User: How can a nanobody grip a surface that mixes greasy side chains, charges and exposed backbone? The target is deoxyuridine 5'-triphosphate nucleotidohydrolase.

Target sequence: MQVKFKKLNAAIGVTIPAPAYATPGAAGIDLAASIEGPLVVAPRDRAFVPTGLAVDIPDVNVVGLVFARSGLASKHGLTLANGVGVIDSDYKGEIICAVQNNSEVPYEIKPGDRIAQMVFMPCFQVNIAYTDELTPSDRAAGGFGSTGR

Starting nanobody: DVQLVESGGGLVQAGGSLRVSCAASGRTSDTYIMGWFRQAPGKEREFVAAILTDVSNTYYADSVKGRFTISRDSAKNTVYLQMNSLKPEDTAVYYCAALPWGKGPYYYNAASYAYWGQGTQVTVSS

Backbone model:
Amino acid sequence: MQVKFKKLNAAIGVTIPAPAYATPGAAGIDLAASIEGPLVVAPRDRAFVPTGLAVDIPDVNVVGLVFARSGLASKHGLTLANGVGVIDSDYKGEIICAVQNNSEVPYEIKPGDRIAQMVFMPCFQVNIAYTDELTPSDRAAGGFGSTGR
Amino acid sequence: DVQLVESGGGLVQAGGSLRVSCAASGRTSDTYIMGWFRQAPGKEREFVAAILTDVSNTYYADSVKGRFTISRDSAKNTVYLQMNSLKPEDTAVYYCAALPWGKGPYYYNAASYAYWGQGTQVTVSS
Repeated sequence: MQVKFKKLNAAIGVTIPAPAYATPGAAGIDLAASIEGPLVVAPRDRAFVPTGLAVDIPDVNVVGLVFARSGLASKHGLTLANGVGVIDSDYKGEIICAVQNNSEVPYEIKPGDRIAQMVFMPCFQVNIAYTDELTPSDRAAGGFGSTGR
Repeated sequence: DVQLVESGGGLVQAGGSLRVSCAASGRTSDTYIMGWFRQAPGKEREFVAAILTDVSNTYYADSVKGRFTISRDSAKNTVYLQMNSLKPEDTAVYYCAALPWGKGPYYYNAASYAYWGQGTQVTVSS
């Protein structure tokens, strides 16, 4: 499957790293901060950080998921305020990371710093039907009185 | 809560220029994107321009790119829209809007904006 990336900042691939899989087995691509100068995120504060990229996801059953980088989260408390960013197949705007500093110290994001990672995954659009009853299972202890209504 | 007040609308001839302003007050610290939208009679409200408050990155609708410039004065909590090379198709009510934390950074989607001004009329005569 091919996903087309639009560079919204001429510095992508010049002074700001272009997206790539770091290893043959990498599940995600790093997203770099596409900002003109350093941004300090105060303790317990948050910011929207643009990546300079937009994507053309060619299938409604494919989603871009934006995750925190494990090293930033575990060592510096820098994570995503929305948990996981969801890039819908019809979203054509710039990918903007909602970063949050959960630590007690300021964190400086410099231009080109890798602040998140993106994974492309299959997803389903389902037909929604409503019911008053769910299918019984052994874990629900079986029978009508054990199902939530 | 954020209060937004637009000003600077008016009547201008095609090819002319106009600058509209949006003064923000209240709890502006929770506002991360400021945007301009416009609505012509009988049409849906459409995205014009947006600016990120922390990093000053800007975004434009294709129909105004190269003609309009969004800017921000952080000291005055004021956002400007400089409109050059105006066309009759630019005639609309121009709304200032603020996108708070928690709505996601969908800057072109009016539904993501929680706070709106009352609008200022811009009329471009041929």

Expert: It must cover nonpolar patches while giving buried polar groups partners. All structures and binding effects here are computed, with no experimental test. Numbering runs sequentially along each chain, and the reference is the best design so far.

User: What do aspartate 54 to glutamine in CDR2 and tyrosine 108 to aspartate in CDR3 do to affinity?

Expert: They raise predicted affinity and become the reference. Where aspartate only grazes the target, the longer Gln54 hydrogen-bonds to the backbone of its Arg46 and Phe48. That may outweigh position 108 losing target Tyr91 and Gly93.

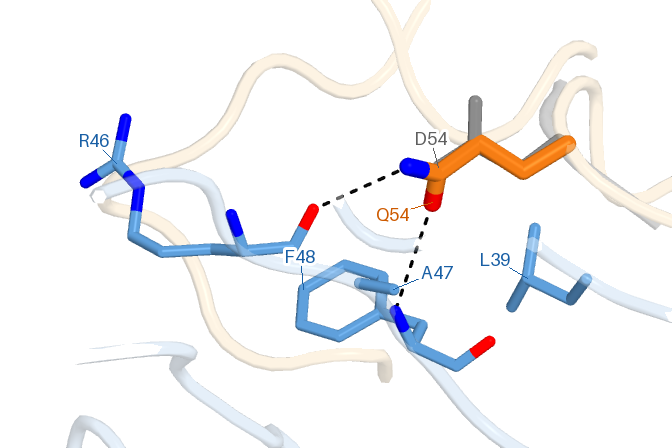
Aspartate 54 to glutamine near target Arg46 and Phe48, with the old side chain gray, the new orange and target residues blue. These views use one predicted model apiece and draw its polar contacts as dashes; the description keeps to bonds found in a majority of the models.

User: Which way does affinity move with serine 56 to phenylalanine and tyrosine 59 to phenylalanine, in CDR2?

Expert: Downward in the prediction, though the pose is uncertain. Binder Ser56 is peripheral, but Tyr59 hydrogen-bonds to target Glu94, which phenylalanine cannot do.

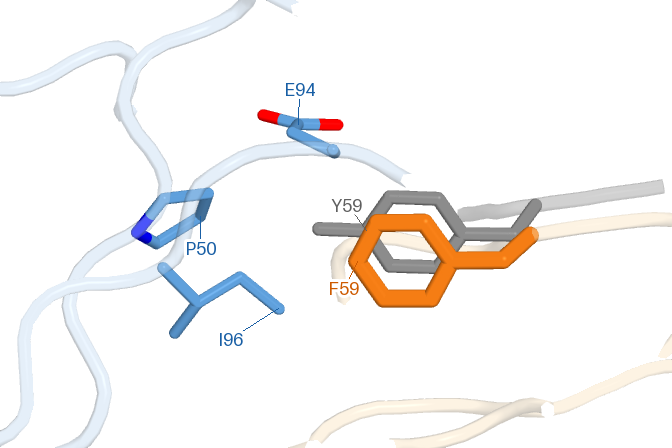
Tyrosine 59 to phenylalanine near target Glu94 and Ile96.

User: Would leucine 99 to aspartate and tryptophan 101 to lysine, in CDR3, raise or lower binding?

Expert: Raise it, by prediction, so both stay. Position 99 remains marginal. Lys101 gives up tryptophan's broad contact around target Phe48, but its backbone hydrogen-bonds to target Arg46, and binder Leu52 now reaches Phe48. Removing bulk may let the loops settle better.

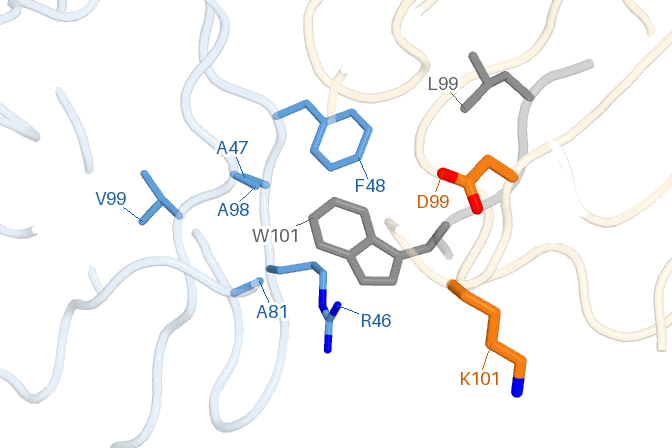
Tryptophan 101 to lysine, with leucine 99 to aspartate, near target Arg46 and Phe48.

User: What do tyrosine 59 to asparagine and, in CDR3, glycine 102 to serine do?

Expert: They lower predicted affinity. Asn59 still hydrogen-bonds to target Glu94 but lacks the ring that lies against Glu94 and Ile96. Ser102 makes no lasting contact, and binder Lys101 loses its backbone bond.

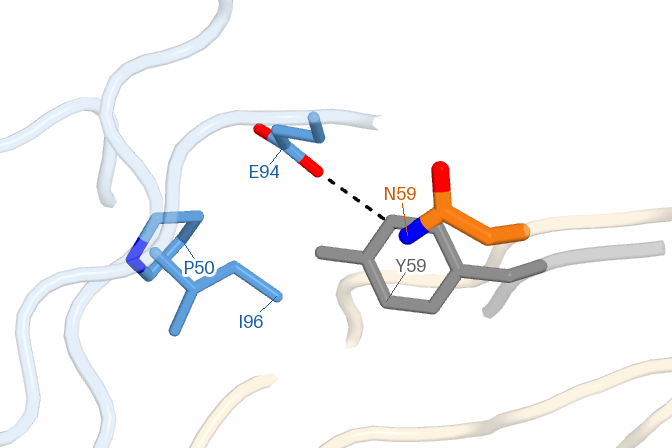
Tyrosine 59 to asparagine near target Glu94 and Ile96.

User: Where does affinity go with glycine 102 to glutamate and tyrosine 107 to threonine, in CDR3?

Expert: Down, as modelled. Thr107 loses tyrosine's hydrogen bond to the target's Glu94 backbone and most contact with Ile96. Glu102 only brushes the target, and binder Lys101 again loses its bond. A new salt bridge from binder Lys103 to target Asp88 apparently cannot compensate.

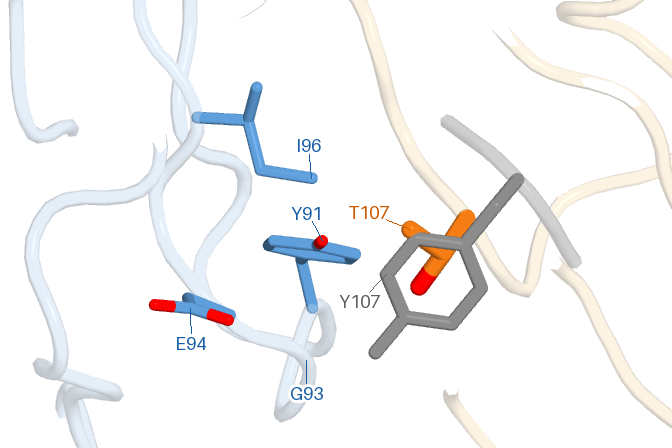
Tyrosine 107 to threonine near target Glu94 and Ile96.

User: Would tyrosine 59 to lysine, with tyrosine 106 to phenylalanine in CDR3, help or hurt?

Expert: Hurt greatly, the prediction says, and the pose shifts. Lys59 forms a salt bridge with target Glu94 but loses the ring's contacts. Phe106 stays against target Tyr91 but lacks the hydroxyl that bonds to the Val86 backbone.

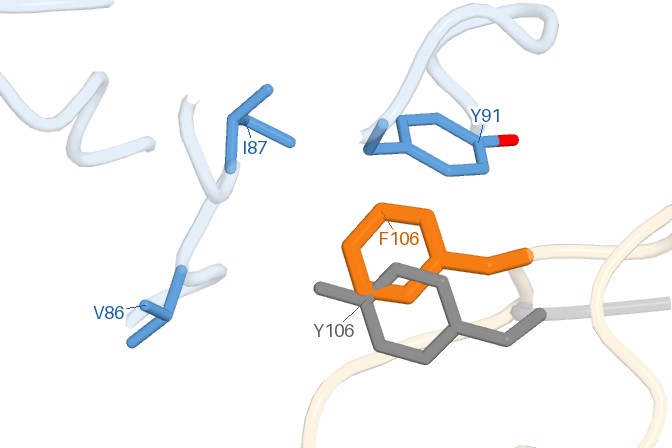
Tyrosine 106 to phenylalanine near target Val86 and Tyr91.

User: What do tyrosine 32 to serine in CDR1 and leucine 52 to arginine in CDR2 do?

Expert: They sharply lower predicted affinity, leaving no reliable pose. In the reference, Tyr32 covers target Arg46 and Phe48, while Leu52 rests on Phe48, Pro50 and Ile96. Shrinking one and charging the other probably undermines this greasy patch.

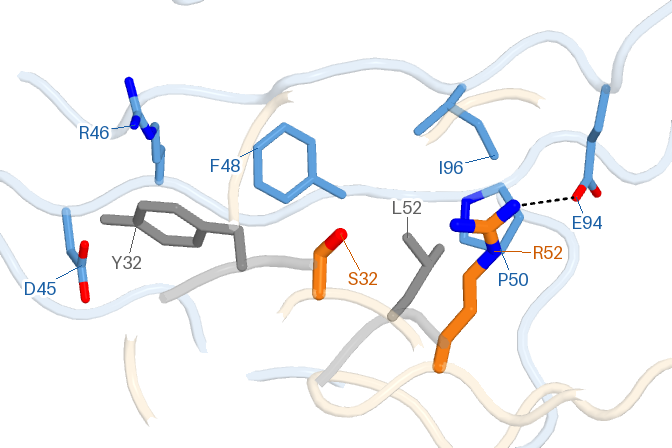
Leucine 52 to arginine and tyrosine 32 to serine around target Phe48.

User: Which direction for tyrosine 59 to phenylalanine with glycine 102 to alanine?

Expert: Steeply downward in the prediction, again without a trustworthy pose. The hydroxyl serving target Glu94 is gone, and alanine may restrict a bend that glycine allows.

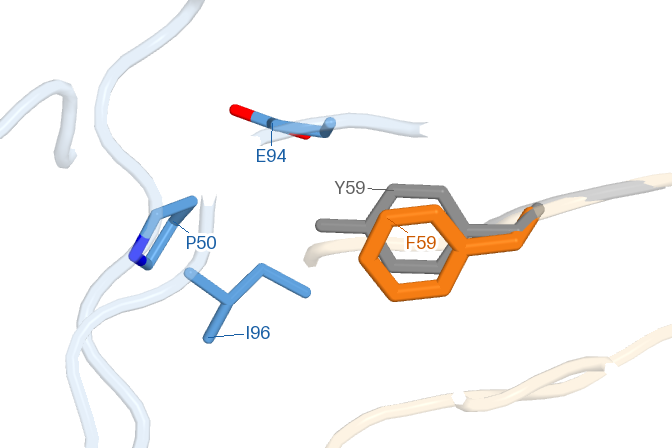
Tyrosine 59 to phenylalanine, laid onto the reference pose near target Glu94 and Ile96.

User: Would isoleucine 33 to leucine in CDR1, leucine 52 to glutamate and proline 105 to valine in CDR3 raise or lower binding?

Expert: Lower it greatly, by prediction, with the placement unresolved. All three original residues touch the target's nonpolar patch around Phe48 and Ile96. Burying glutamate there is a plausible cost, though the effects cannot be separated.

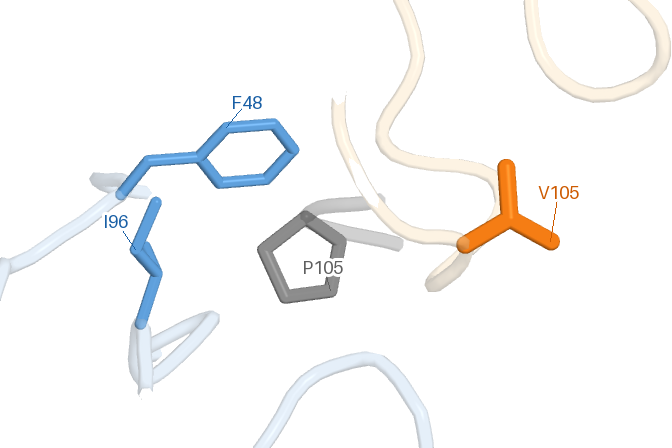
Proline 105 to valine, laid onto the reference pose near target Phe48 and Ile96.

User: What do tyrosine 32 to alanine and, in CDR3, glycine 104 to valine do?

Expert: They lower predicted affinity. Ala32 still touches target Phe48 but loses Arg46 and the hydrogen bond to Asp45. Val104 merely skims the surface, probably replacing little.

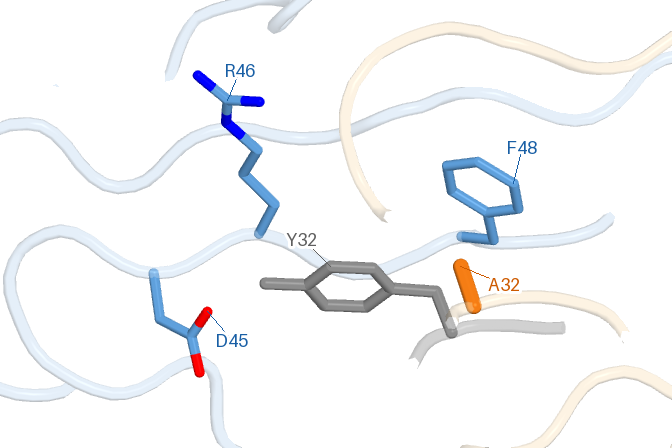
Tyrosine 32 to alanine near target Asp45, Arg46 and Phe48.

User: Which way with tyrosine 32 to leucine and glycine 104 to serine?

Expert: Upward in the prediction, making a new reference. Leu32 also forfeits the bond to target Asp45, but fits against Arg46, Ala47 and Phe48. Ser104 stays marginal, while binder Pro105 gains target Phe48 and Ala98. Nonpolar coverage seems to matter more than that bond.

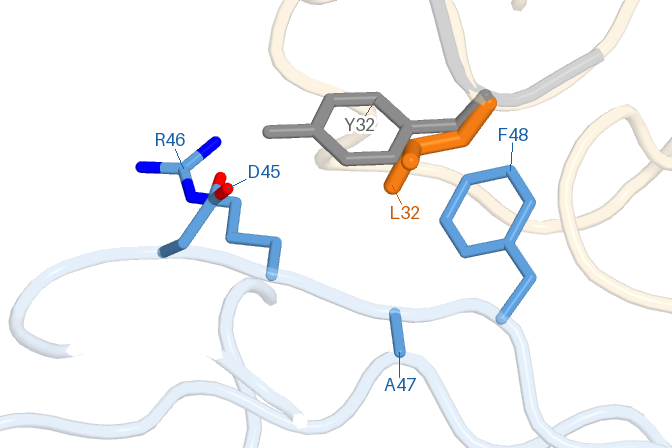
Tyrosine 32 to leucine near target Arg46, Ala47 and Phe48.

User: Would aspartate 30 to glycine in CDR1 and lysine 103 to serine in CDR3 raise or lower binding?

Expert: Neither; predicted binding holds about steady, and the reference stands. Position 30 stays off the target. Ser103 swaps lysine's contact with target Arg46 for a hydrogen bond and reaches Ala81 and Asn82, but binder Leu32 loses target Ala47.

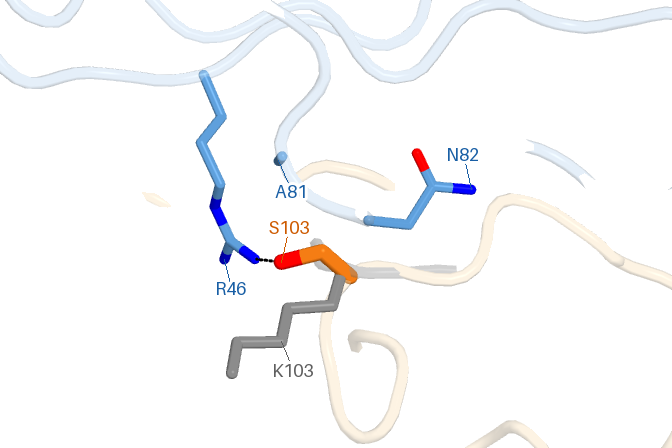
Lysine 103 to serine near target Arg46, Ala81 and Asn82.

User: What do serine 29 to aspartate in CDR1, proline 100 to glycine in CDR3 and lysine 103 to serine do?

Expert: They raise predicted affinity and carry forward. Ser103 again meets target Ala81 and Asn82, and binder Gly102 gains a backbone bond to target Arg46. Positions 29 and 100 make no lasting contact, so contacts explain this only partly; glycine may let the loop adjust.

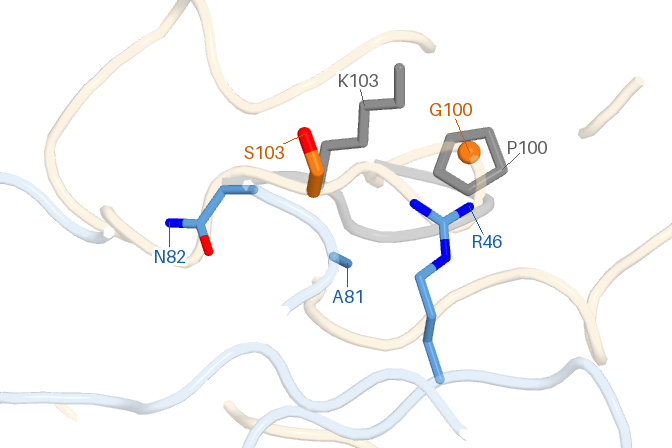
Lysine 103 to serine, with proline 100 to glycine, near target Arg46, Ala81 and Asn82.

User: Where does affinity go with glutamine 54 to asparagine, lysine 101 to aspartate and aspartate 108 to tyrosine?

Expert: Down, as modelled. The shorter Asn54 bonds to the target's Phe48 backbone instead of Arg46's and loses Leu39 and Ala47. Asp101 forfeits the salt bridge that lysine now makes with target Asp45, and binder Gly102 loses its bond. Tyr108 regains target Tyr91 and Gly93 and bonds to the Lys92 backbone, apparently not enough.

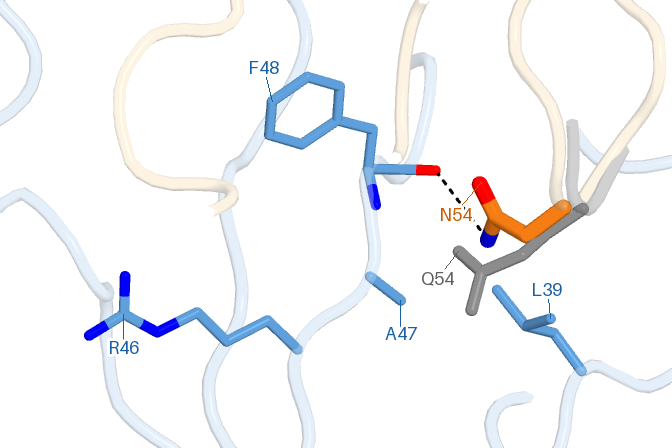
Glutamine 54 to asparagine near target Leu39, Arg46, Ala47 and Phe48.

User: Would leucine 52 to proline and glutamine 54 to leucine help or hurt?

Expert: Hurt greatly, by prediction. Pro52 loses hold of target Phe48, Pro50 and Ile96, and may distort CDR2. Leu54 still touches target Leu39 and Ala47 but has no amide for the Arg46 backbone.

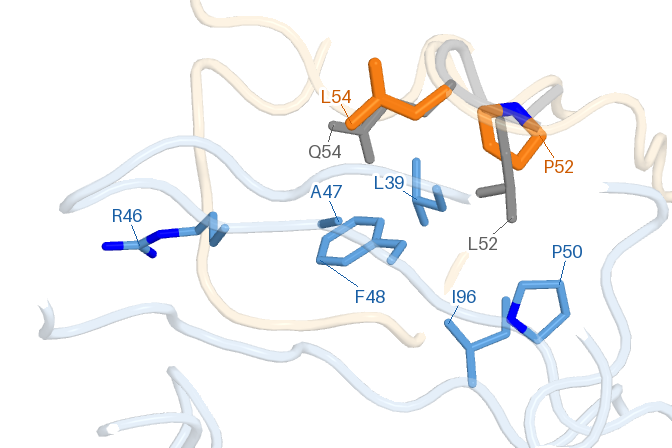
Glutamine 54 to leucine and leucine 52 to proline near target Arg46, Phe48 and Pro50.

User: What do isoleucine 33 to leucine, leucine 52 to asparagine and tyrosine 107 to phenylalanine do?

Expert: They lower predicted affinity. Leu33 retains target Phe48. Asn52 trades leucine's nonpolar contacts for a bond to the Phe48 backbone, and Phe107 keeps target Ile96 but loses the Glu94 backbone bond. Either loss could contribute.

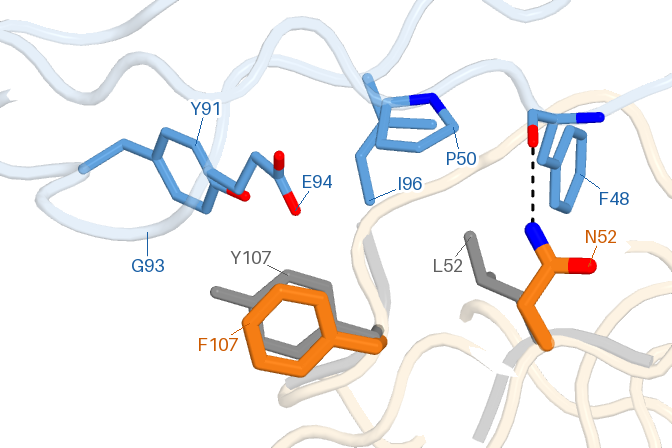
Tyrosine 107 to phenylalanine and leucine 52 to asparagine near target Phe48, Glu94 and Ile96.

User: Which design is best overall?

Expert: The one from the step introducing Asp29, Gly100 and Ser103, which also carries Leu32, Gln54, Asp99, Lys101, Ser104 and Asp108. It is predicted to bind far better than the start, with a confidently modelled interface.

Final sequence: DVQLVESGGGLVQAGGSLRVSCAASGRTDDTLIMGWFRQAPGKEREFVAAILTQVSNTYYADSVKGRFTISRDSAKNTVYLQMNSLKPEDTAVYYCAADGKGSSPYYDNAASYAYWGQGTQVTVSS

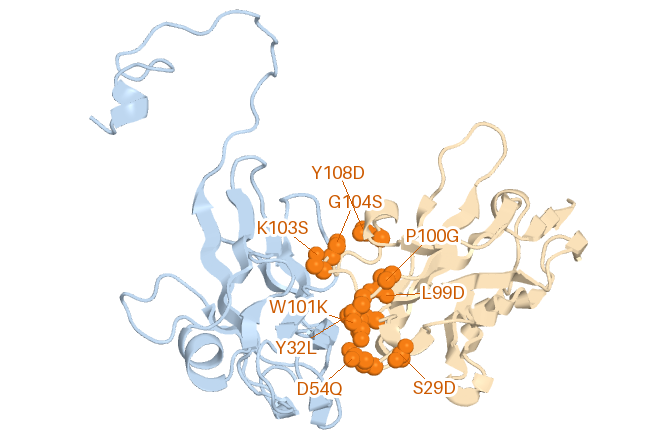
The final complex, target pale blue and binder pale orange, with side chains that differ from the start as orange spheres.

User: What does this target want from a binder?

Expert: The predictions favor nonpolar coverage of its Phe48, Pro50 and Ile96, supplied by binder Leu32, Ile33, Leu52, Val55 and Pro105. Around that patch, they favor glutamine at 54 for the target's Arg46 backbone, lysine at 101 for its Asp45, and a compact Gly102 and Ser103. Binder tyrosines 59, 106 and 107 pair ring contacts with hydrogen bonds to the target's Glu94 side chain, Val86 backbone and Glu94 backbone, respectively.

They disfavor polar residues or proline at 52, small residues at 32, side chains at 102 and replacing those three tyrosines. Since every step combines substitutions, these preferences remain inferences.